# Reading the interface of a minibinder against a lysozyme inhibitor

Target, the membrane-bound inhibitor of c-type lysozyme from Rhizobiaceae: MSRTKNGMPALAGAVFLMSLTPAFAEDKTGVIYRCDDGKGVTASFLTASNEVLLTTDGQSFRLPQGLSGSGARYTDGSVLFWIKGNDAQLEAPGRSTSCHVQ

Starting binder, 79 residues: SKEELRKEFEKYFQDLFEEFKKEAEKAAKKGKKEKIEEIIFLFQVAYRSRLRFARENGLNPKKLIELYKTNKSILENLL

Predicted starting complex, target first:
Amino acid sequence: MSRTKNGMPALAGAVFLMSLTPAFAEDKTGVIYRCDDGKGVTASFLTASNEVLLTTDGQSFRLPQGLSGSGARYTDGSVLFWIKGNDAQLEAPGRSTSCHVQ
Amino acid sequence: SKEELRKEFEKYFQDLFEEFKKEAEKAAKKGKKEKIEEIIFLFQVAYRSRLRFARENGLNPKKLIELYKTNKSILENLL
Repeated sequence: MSRTKNGMPALAGAVFLMSLTPAFAEDKTGVIYRCDDGKGVTASFLTASNEVLLTTDGQSFRLPQGLSGSGARYTDGSVLFWIKGNDAQLEAPGRSTSCHVQ
Repeated sequence: SKEELRKEFEKYFQDLFEEFKKEAEKAAKKGKKEKIEEIIFLFQVAYRSRLRFARENGLNPKKLIELYKTNKSILENLL
């Protein structure tokens, strides 16, 4: 039986990623918020680029993180997702709602 | 002054941690480890936002970094 049979040293790969333990958190996908307007938001955080990918109401948005005196504020100028603890405010054309992580 | 801004900023971060800790303790009582991991991740998001704010406003981030390390360890101990 060859040690290269599958062509992928999965254990070495996993150890290498863990050994590289970056100074920042890994990405987090699928954080679910329940919003007061009855629609959900799924947020995926891209920590290397400081962005959030939102999927909500059949749409997707990639929002860079901006400066904020409080919380973590993500916006592309049209859509805003502003996280304060376990709550978030979502603003988009025709939509303004408060959300809470589920 | 910058000193006053820094002190308010550090207090805000510590007060925010208490809210994360409260939610993490509730999840720990229910045995929901994945929820605790999610809470820790959201605390890291808050920290990165505060770190960026400190850097953009010329505030020394040393105490913020120390608070983060201590507070993250407290949350991780609930796992």

The site on the target combines strand residues, including Val31, Phe45, Ala72 and Tyr74, with a loop from Gln65 to Gly71 and another at Gly85 and Asn86. All structures and outcomes here come from computation, not from measurements of binding.

Each round edits one binder residue and compares the variant with the reference, the best design so far. An edit is carried forward only when its variant becomes the reference.

## The strand face and the Gly85 loop

Q: Round 1 makes Phe41→Leu in helix 2. The starting binder has no reliable placement on the target, so Phe41 has no contacts to describe. Is the variant a predicted improvement?

A: Yes, a large one, and it becomes the reference. Leu41 rests against target Phe45. A smaller hydrophobic side chain probably fits beside that ring more easily.

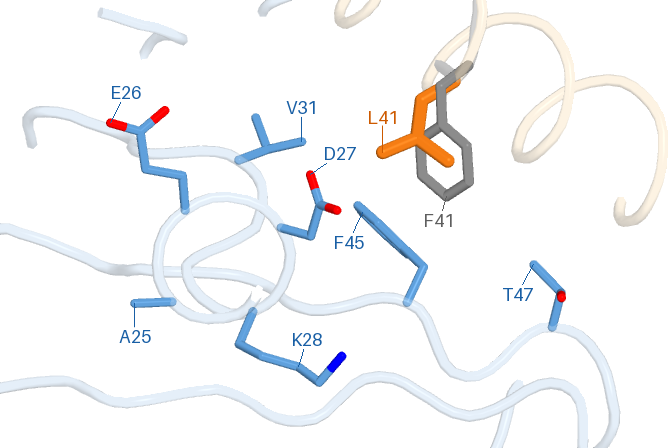
Phe41→Leu, with the old side chain gray, the new one orange and target residues blue, including Val31, Phe45 and Thr47. Dashes in these pictures mark polar contacts in a single prediction; the discussion ignores those that don't recur across predictions.

Q: Leu16, in helix 1, only grazes target Gly85. If the binder carried Leu16→Glu, would its predicted binding get stronger?

A: No, it is predicted to weaken sharply. Glu16 lies against target Lys84 and Gly85 and hydrogen-bonds to the Gly85 backbone, while binder Arg52 gains a bond to target Gln65. However, binder Tyr12, Glu23 and Arg48 lose their bonds to target Gly71, Asn86 and Thr47, respectively. Accommodating the charge may shift the whole interface.

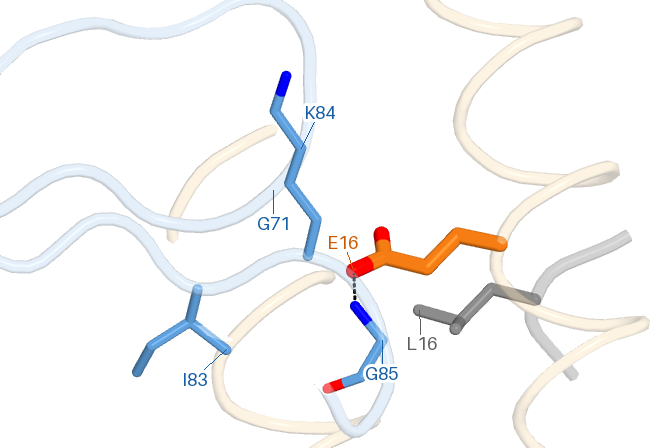
Leu16→Glu beside target Gly71, Lys84 and Gly85.

Q: Glu23, also in helix 1, hydrogen-bonds to target Asn86. What does Glu23→His do to the modelled strength of the complex?

A: It weakens it greatly in the model. His23 still bonds to target Asn86, so the contacts alone do not explain the loss.

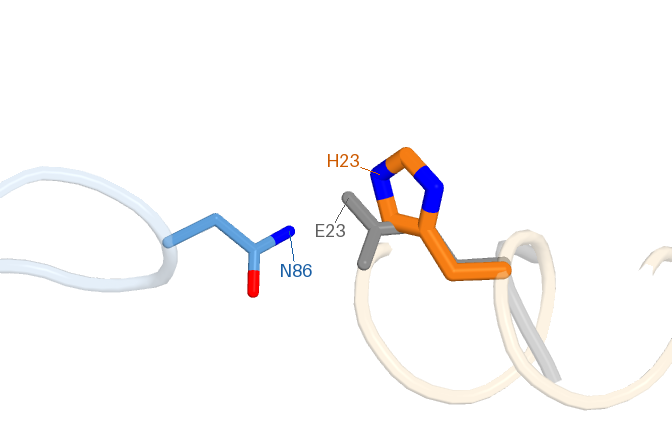
Glu23→His beside target Asn86.

Q: The binder's Val45, in helix 2, sits against target Phe45 and Tyr74. Does Val45→Trp leave predicted binding intact?

A: No, predicted binding is badly impaired. The binder no longer docks reliably, which suggests that the indole is too bulky for the space beside these aromatic residues.

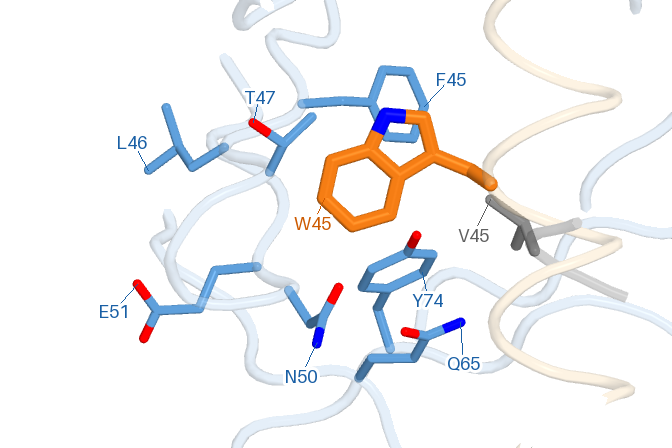
Val45→Trp with target residues including Phe45, Thr47 and Tyr74.

Q: Round 5 makes Leu16→Ser, replacing the leucine that brushes target Gly85. Is this a predicted improvement over the reference?

A: No, it is a large step backward, with no dependable binding arrangement. Since serine and glutamate both fare poorly, leucine's hydrophobic bulk may support the binder's own helix packing.

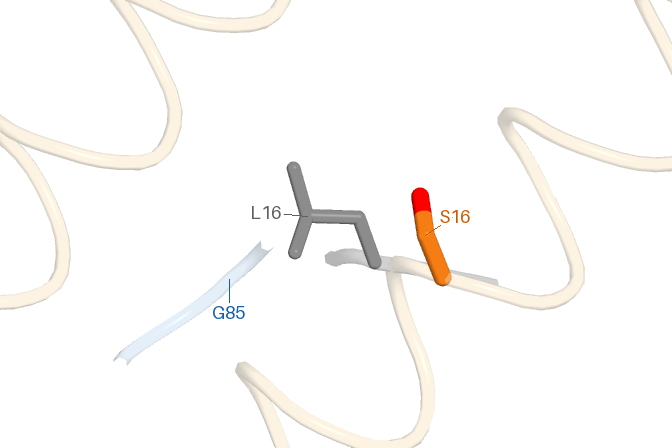
Leu16→Ser near target Gly85.

Q: Leu41 contacts target Phe45. With Leu41→Asp, would binding be expected to get stronger?

A: No, it is expected to become much weaker, and the binder's placement turns uncertain. Shielding a carboxylate from water against a nonpolar ring is probably costly.

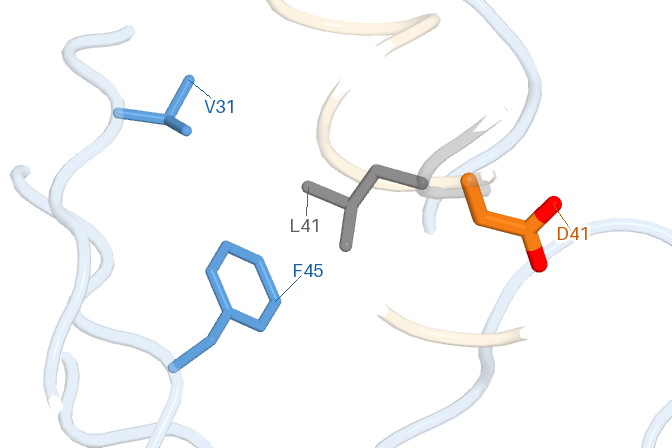
Leu41→Asp near target Val31 and Phe45.

## Helix 1 and the Phe45 patch

Q: Phe9, in helix 1, makes no lasting contact with the target. What does Phe9→Val do to the computed strength of the complex?

A: It strengthens the computed complex, and this variant, carrying Val9 and Leu41, becomes the reference. Val9 has no consistent target contact either, so the contacts leave the gain unexplained. An indirect effect on the binder's fold is possible.

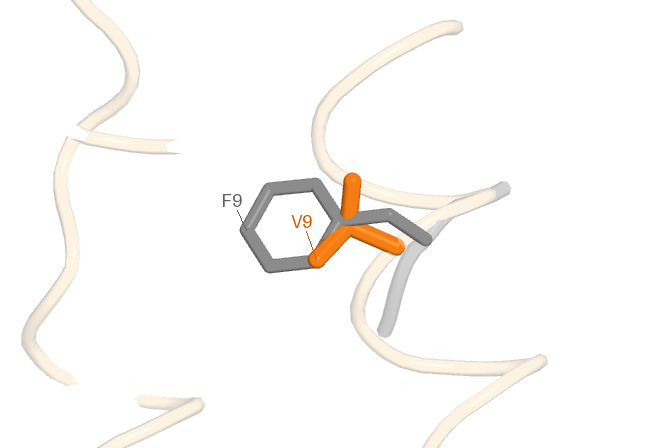
Phe9→Val, with no target residue close enough to draw.

Q: Round 8 makes Leu41→Phe, restoring the starting residue where leucine meets target Phe45. Does this leave predicted binding intact?

A: No, predicted binding suffers greatly. Phe41 touches target Asp27, Lys28 and Phe45, and binder Glu38 also reaches that lysine. Meanwhile, binder Glu23 loses its hydrogen bond to target Asn86, and binder Arg48 its bond to the target Thr47 backbone. The larger ring seems to gain local contacts at the expense of the overall fit.

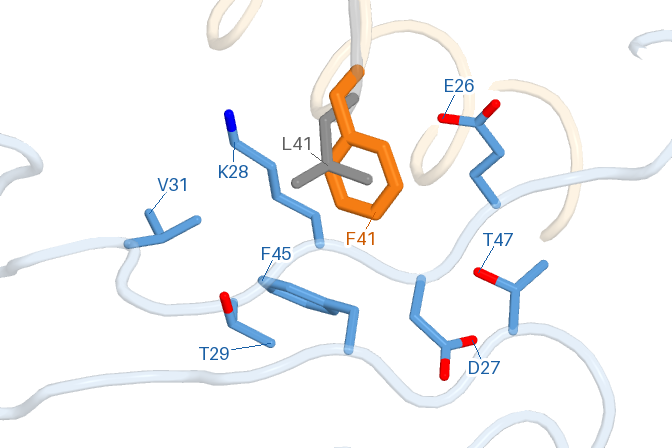
Leu41→Phe with target residues including Asp27, Lys28 and Phe45.

## Around Gln65, Asn86 and the strands

Q: Arg52, in helix 2, hydrogen-bonds to the backbone of target Gln65 and leans on target Leu67. Is Arg52→Pro a predicted improvement?

A: No, it is a major step backward, and no convincing docking remains. Proline cannot donate that hydrogen bond and probably distorts the helix too.

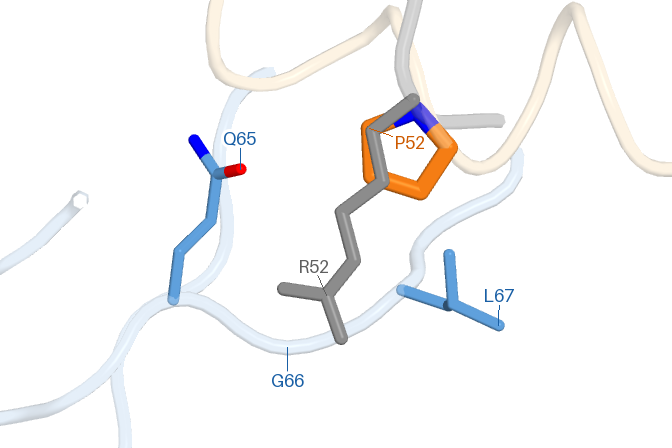
Arg52→Pro, laid onto the earlier design's pose, near target Gln65, Gly66 and Leu67.

Q: Round 10 repeats Glu23→His, now alongside Val9, with Glu23 still bonded to target Asn86. Would predicted binding get stronger?

A: No, it is again predicted to be far weaker. Histidine keeps a bond to target Asn86 here too, so glutamate's charge or shape may matter beyond the bond itself.

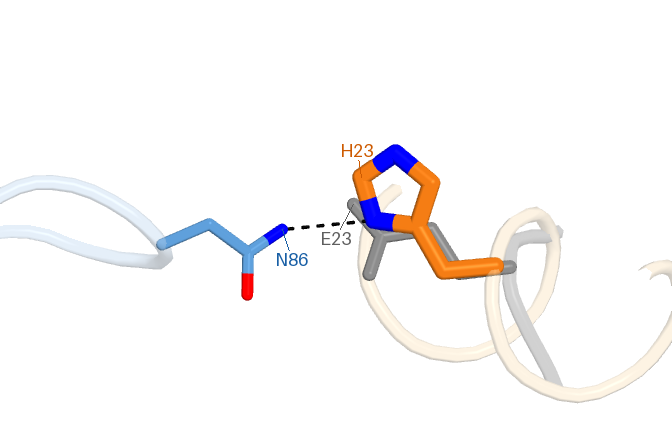
Glu23→His next to target Asn86.

Q: Arg48, in helix 2, lies against target Thr47 and hydrogen-bonds to its backbone and to target Asn50. What does Arg48→Leu do to the predicted strength of the complex?

A: Nothing notable, so the reference keeps arginine. Leu48 loses the hydrogen bonds but still touches target Thr47, as binder Gln44 now does. The packing may compensate, or the bonds may contribute little.

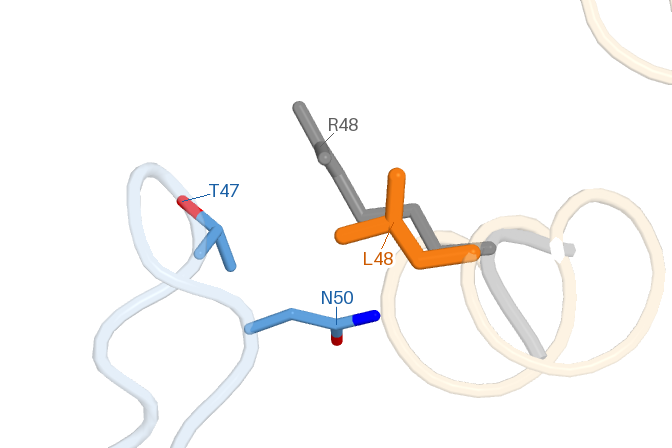
Arg48→Leu beside target Thr47 and Asn50.

Q: In this reference, binder Val45 nestles against target Phe45. Does Val45→Met leave modelled binding intact?

A: No, modelled binding is severely impaired, and the binder finds no reliable position. Methionine and tryptophan are both hydrophobic but larger than valine, so space is the likely constraint.

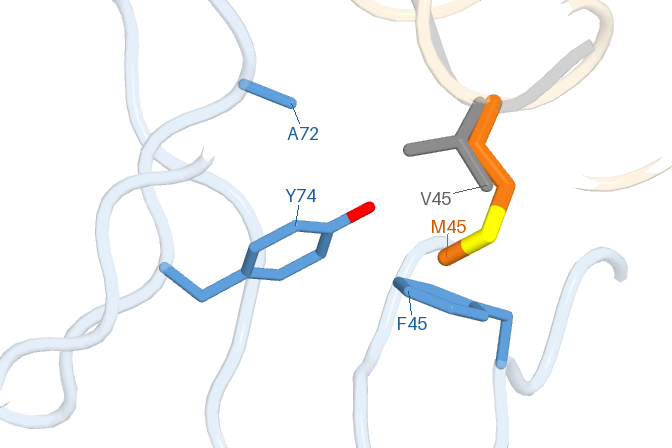
Val45→Met, laid onto the earlier design's pose, near target Phe45, Ala72 and Tyr74.

## The Ser68–Gly71 loop and helix 1

Q: The binder's Arg50, in helix 2, hydrogen-bonds to the target backbone at Ser68, Gly69 and Gly71. It also bonds to the side chain of target Ser68 and touches target Ser70. Is Arg50→Lys a predicted improvement?

A: No, it is a step backward. Lys50 keeps only the backbone bonds to target Ser68 and Gly71, and binder Leu42 loses contact with target Val31. The charge is unchanged, but lysine's amine probably cannot span the loop as arginine's broad guanidinium group does.

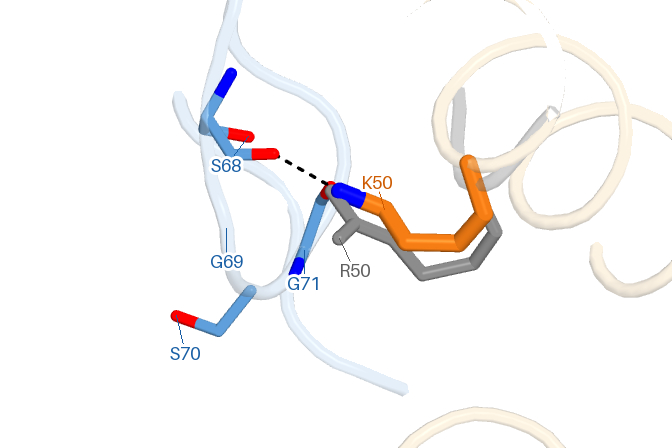
Arg50→Lys beside target Ser68, Gly69, Ser70 and Gly71.

Q: Tyr12, in helix 1, rests on target Ser70 and hydrogen-bonds to the target Gly71 backbone. If the binder carried Tyr12→His, would predicted binding get stronger?

A: No, it is predicted to stay about the same, and the reference keeps tyrosine. His12 makes no persistent target contact, suggesting that tyrosine's contacts add little.

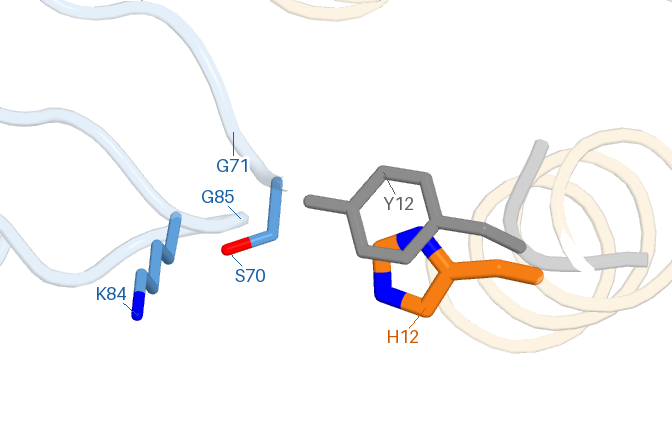
Tyr12→His near target Ser70, Gly71, Lys84 and Gly85.

Q: Asp15, in helix 1, has no regular partner on the target. What does Asp15→Glu do to the modelled strength of the complex?

A: It weakens the modelled complex. Glu15 has no regular partner either, so the contacts offer no explanation.

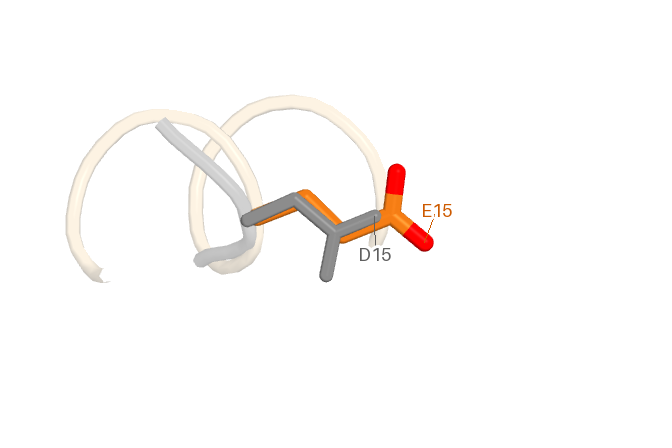
Asp15→Glu, with no target residue near enough to show.

Q: Phe53, in helix 2, lies over target Ser68 and Gly69. Does Phe53→Leu leave predicted binding intact?

A: No, predicted binding falls steeply, and the docking becomes uncertain. Glycine leaves the loop's backbone exposed, and a flat ring probably covers it better than branched leucine can.

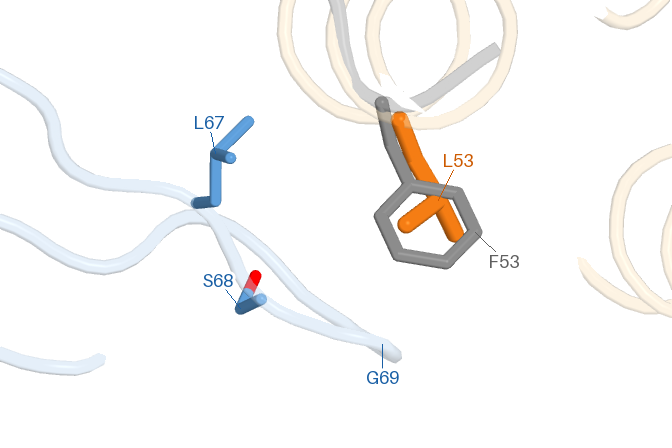
Phe53→Leu, laid onto the earlier design's pose, near target Leu67, Ser68 and Gly69.

Q: Round 17 makes Arg50→Tyr, replacing the arginine bonded along target Ser68 to Gly71. Is this a predicted improvement over the reference?

A: No, it is a large setback, leaving no trustworthy placement. A rigid, uncharged ring with a hydroxyl presumably reproduces arginine's bonding even less well than lysine does.

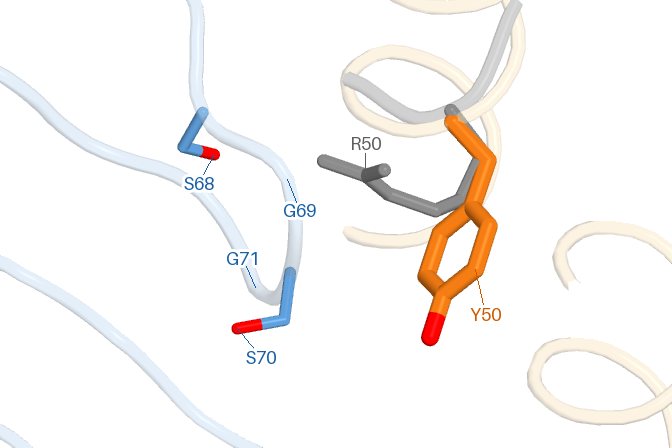
Arg50→Tyr, laid onto the earlier design's pose, beside target Ser68 to Gly71.

## The Gly85–Asn86 edge

Q: Glu23→Arg reverses the charge of the residue bonded to target Asn86. What does it do to the computed strength of the complex?

A: It weakens the computed complex. Arg23 touches target Asn86 without a hydrogen bond, and contact with target Leu67 passes from binder Arg52 to binder Phe53. Histidine kept the bond and still fared badly, so the position may prefer glutamate's charge or geometry.

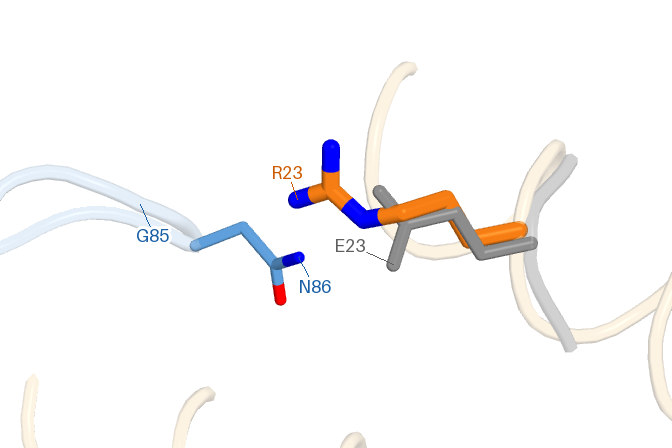
Glu23→Arg near target Gly85 and Asn86.

Q: Phe20, in helix 1, presses against target Gly85. With Phe20→Gln, is predicted binding preserved?

A: No, predicted binding is impaired. Gln20 hydrogen-bonds to target Asn86 but gives up the contact with target Gly85. The new bond apparently does not repay the loss of aromatic packing.

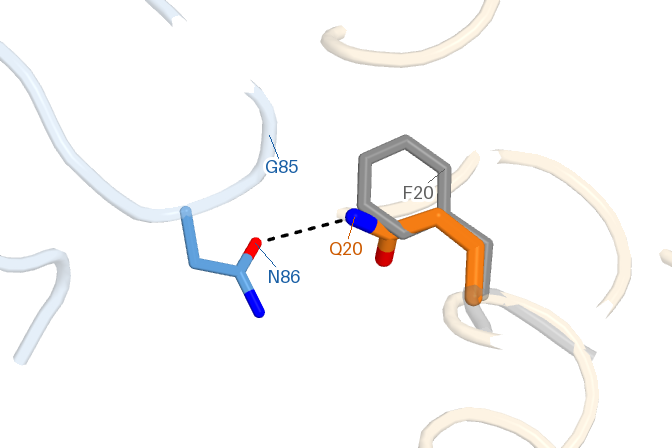
Phe20→Gln beside target Gly85 and Asn86.

## The whole interface

The best design carries Phe9→Val and Phe41→Leu. It has a confidently modelled interface and is predicted to bind far better than the starting binder.

Its sequence: SKEELRKEVEKYFQDLFEEFKKEAEKAAKKGKKEKIEEIILLFQVAYRSRLRFARENGLNPKKLIELYKTNKSILENLL

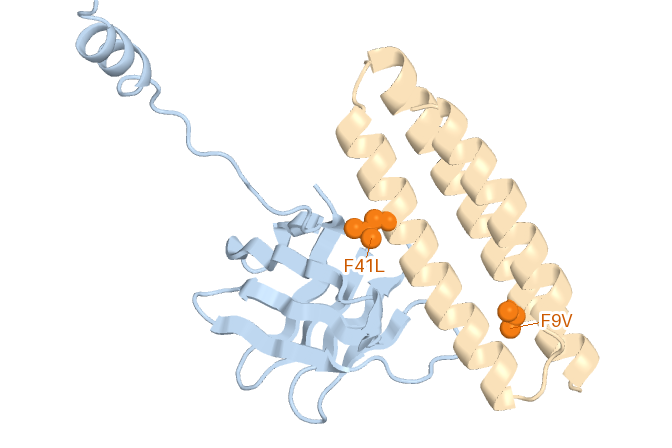
The whole final complex, with the target pale blue, the binder pale orange and the side chains that differ from the start as orange spheres.

On the target's strand face, the predictions favor modestly sized aliphatic side chains: binder Leu41 and Val45 against target Phe45. Larger residues at either position fare much worse, as does aspartate at 41.

Along the target's Gln65–Gly71 loop, they favor binder Arg50 for backbone hydrogen bonds, Phe53 for flat packing and Arg52 over a helix-breaking proline. At target Gly85 and Asn86, they favor an aromatic Phe20 and an acidic Glu23 on the binder, with hydrophobic Leu16 nearby.

Binder positions 12 and 48 tolerate histidine and leucine, respectively, despite losing hydrogen bonds. Val9 and Asp15 are preferred over the alternatives tried, although neither holds a lasting target contact. Overall, the predictions argue against crowding target Phe45, making the binder's hydrophobic positions 16, 20 and 41 polar, or assuming that an added contact means a better fit.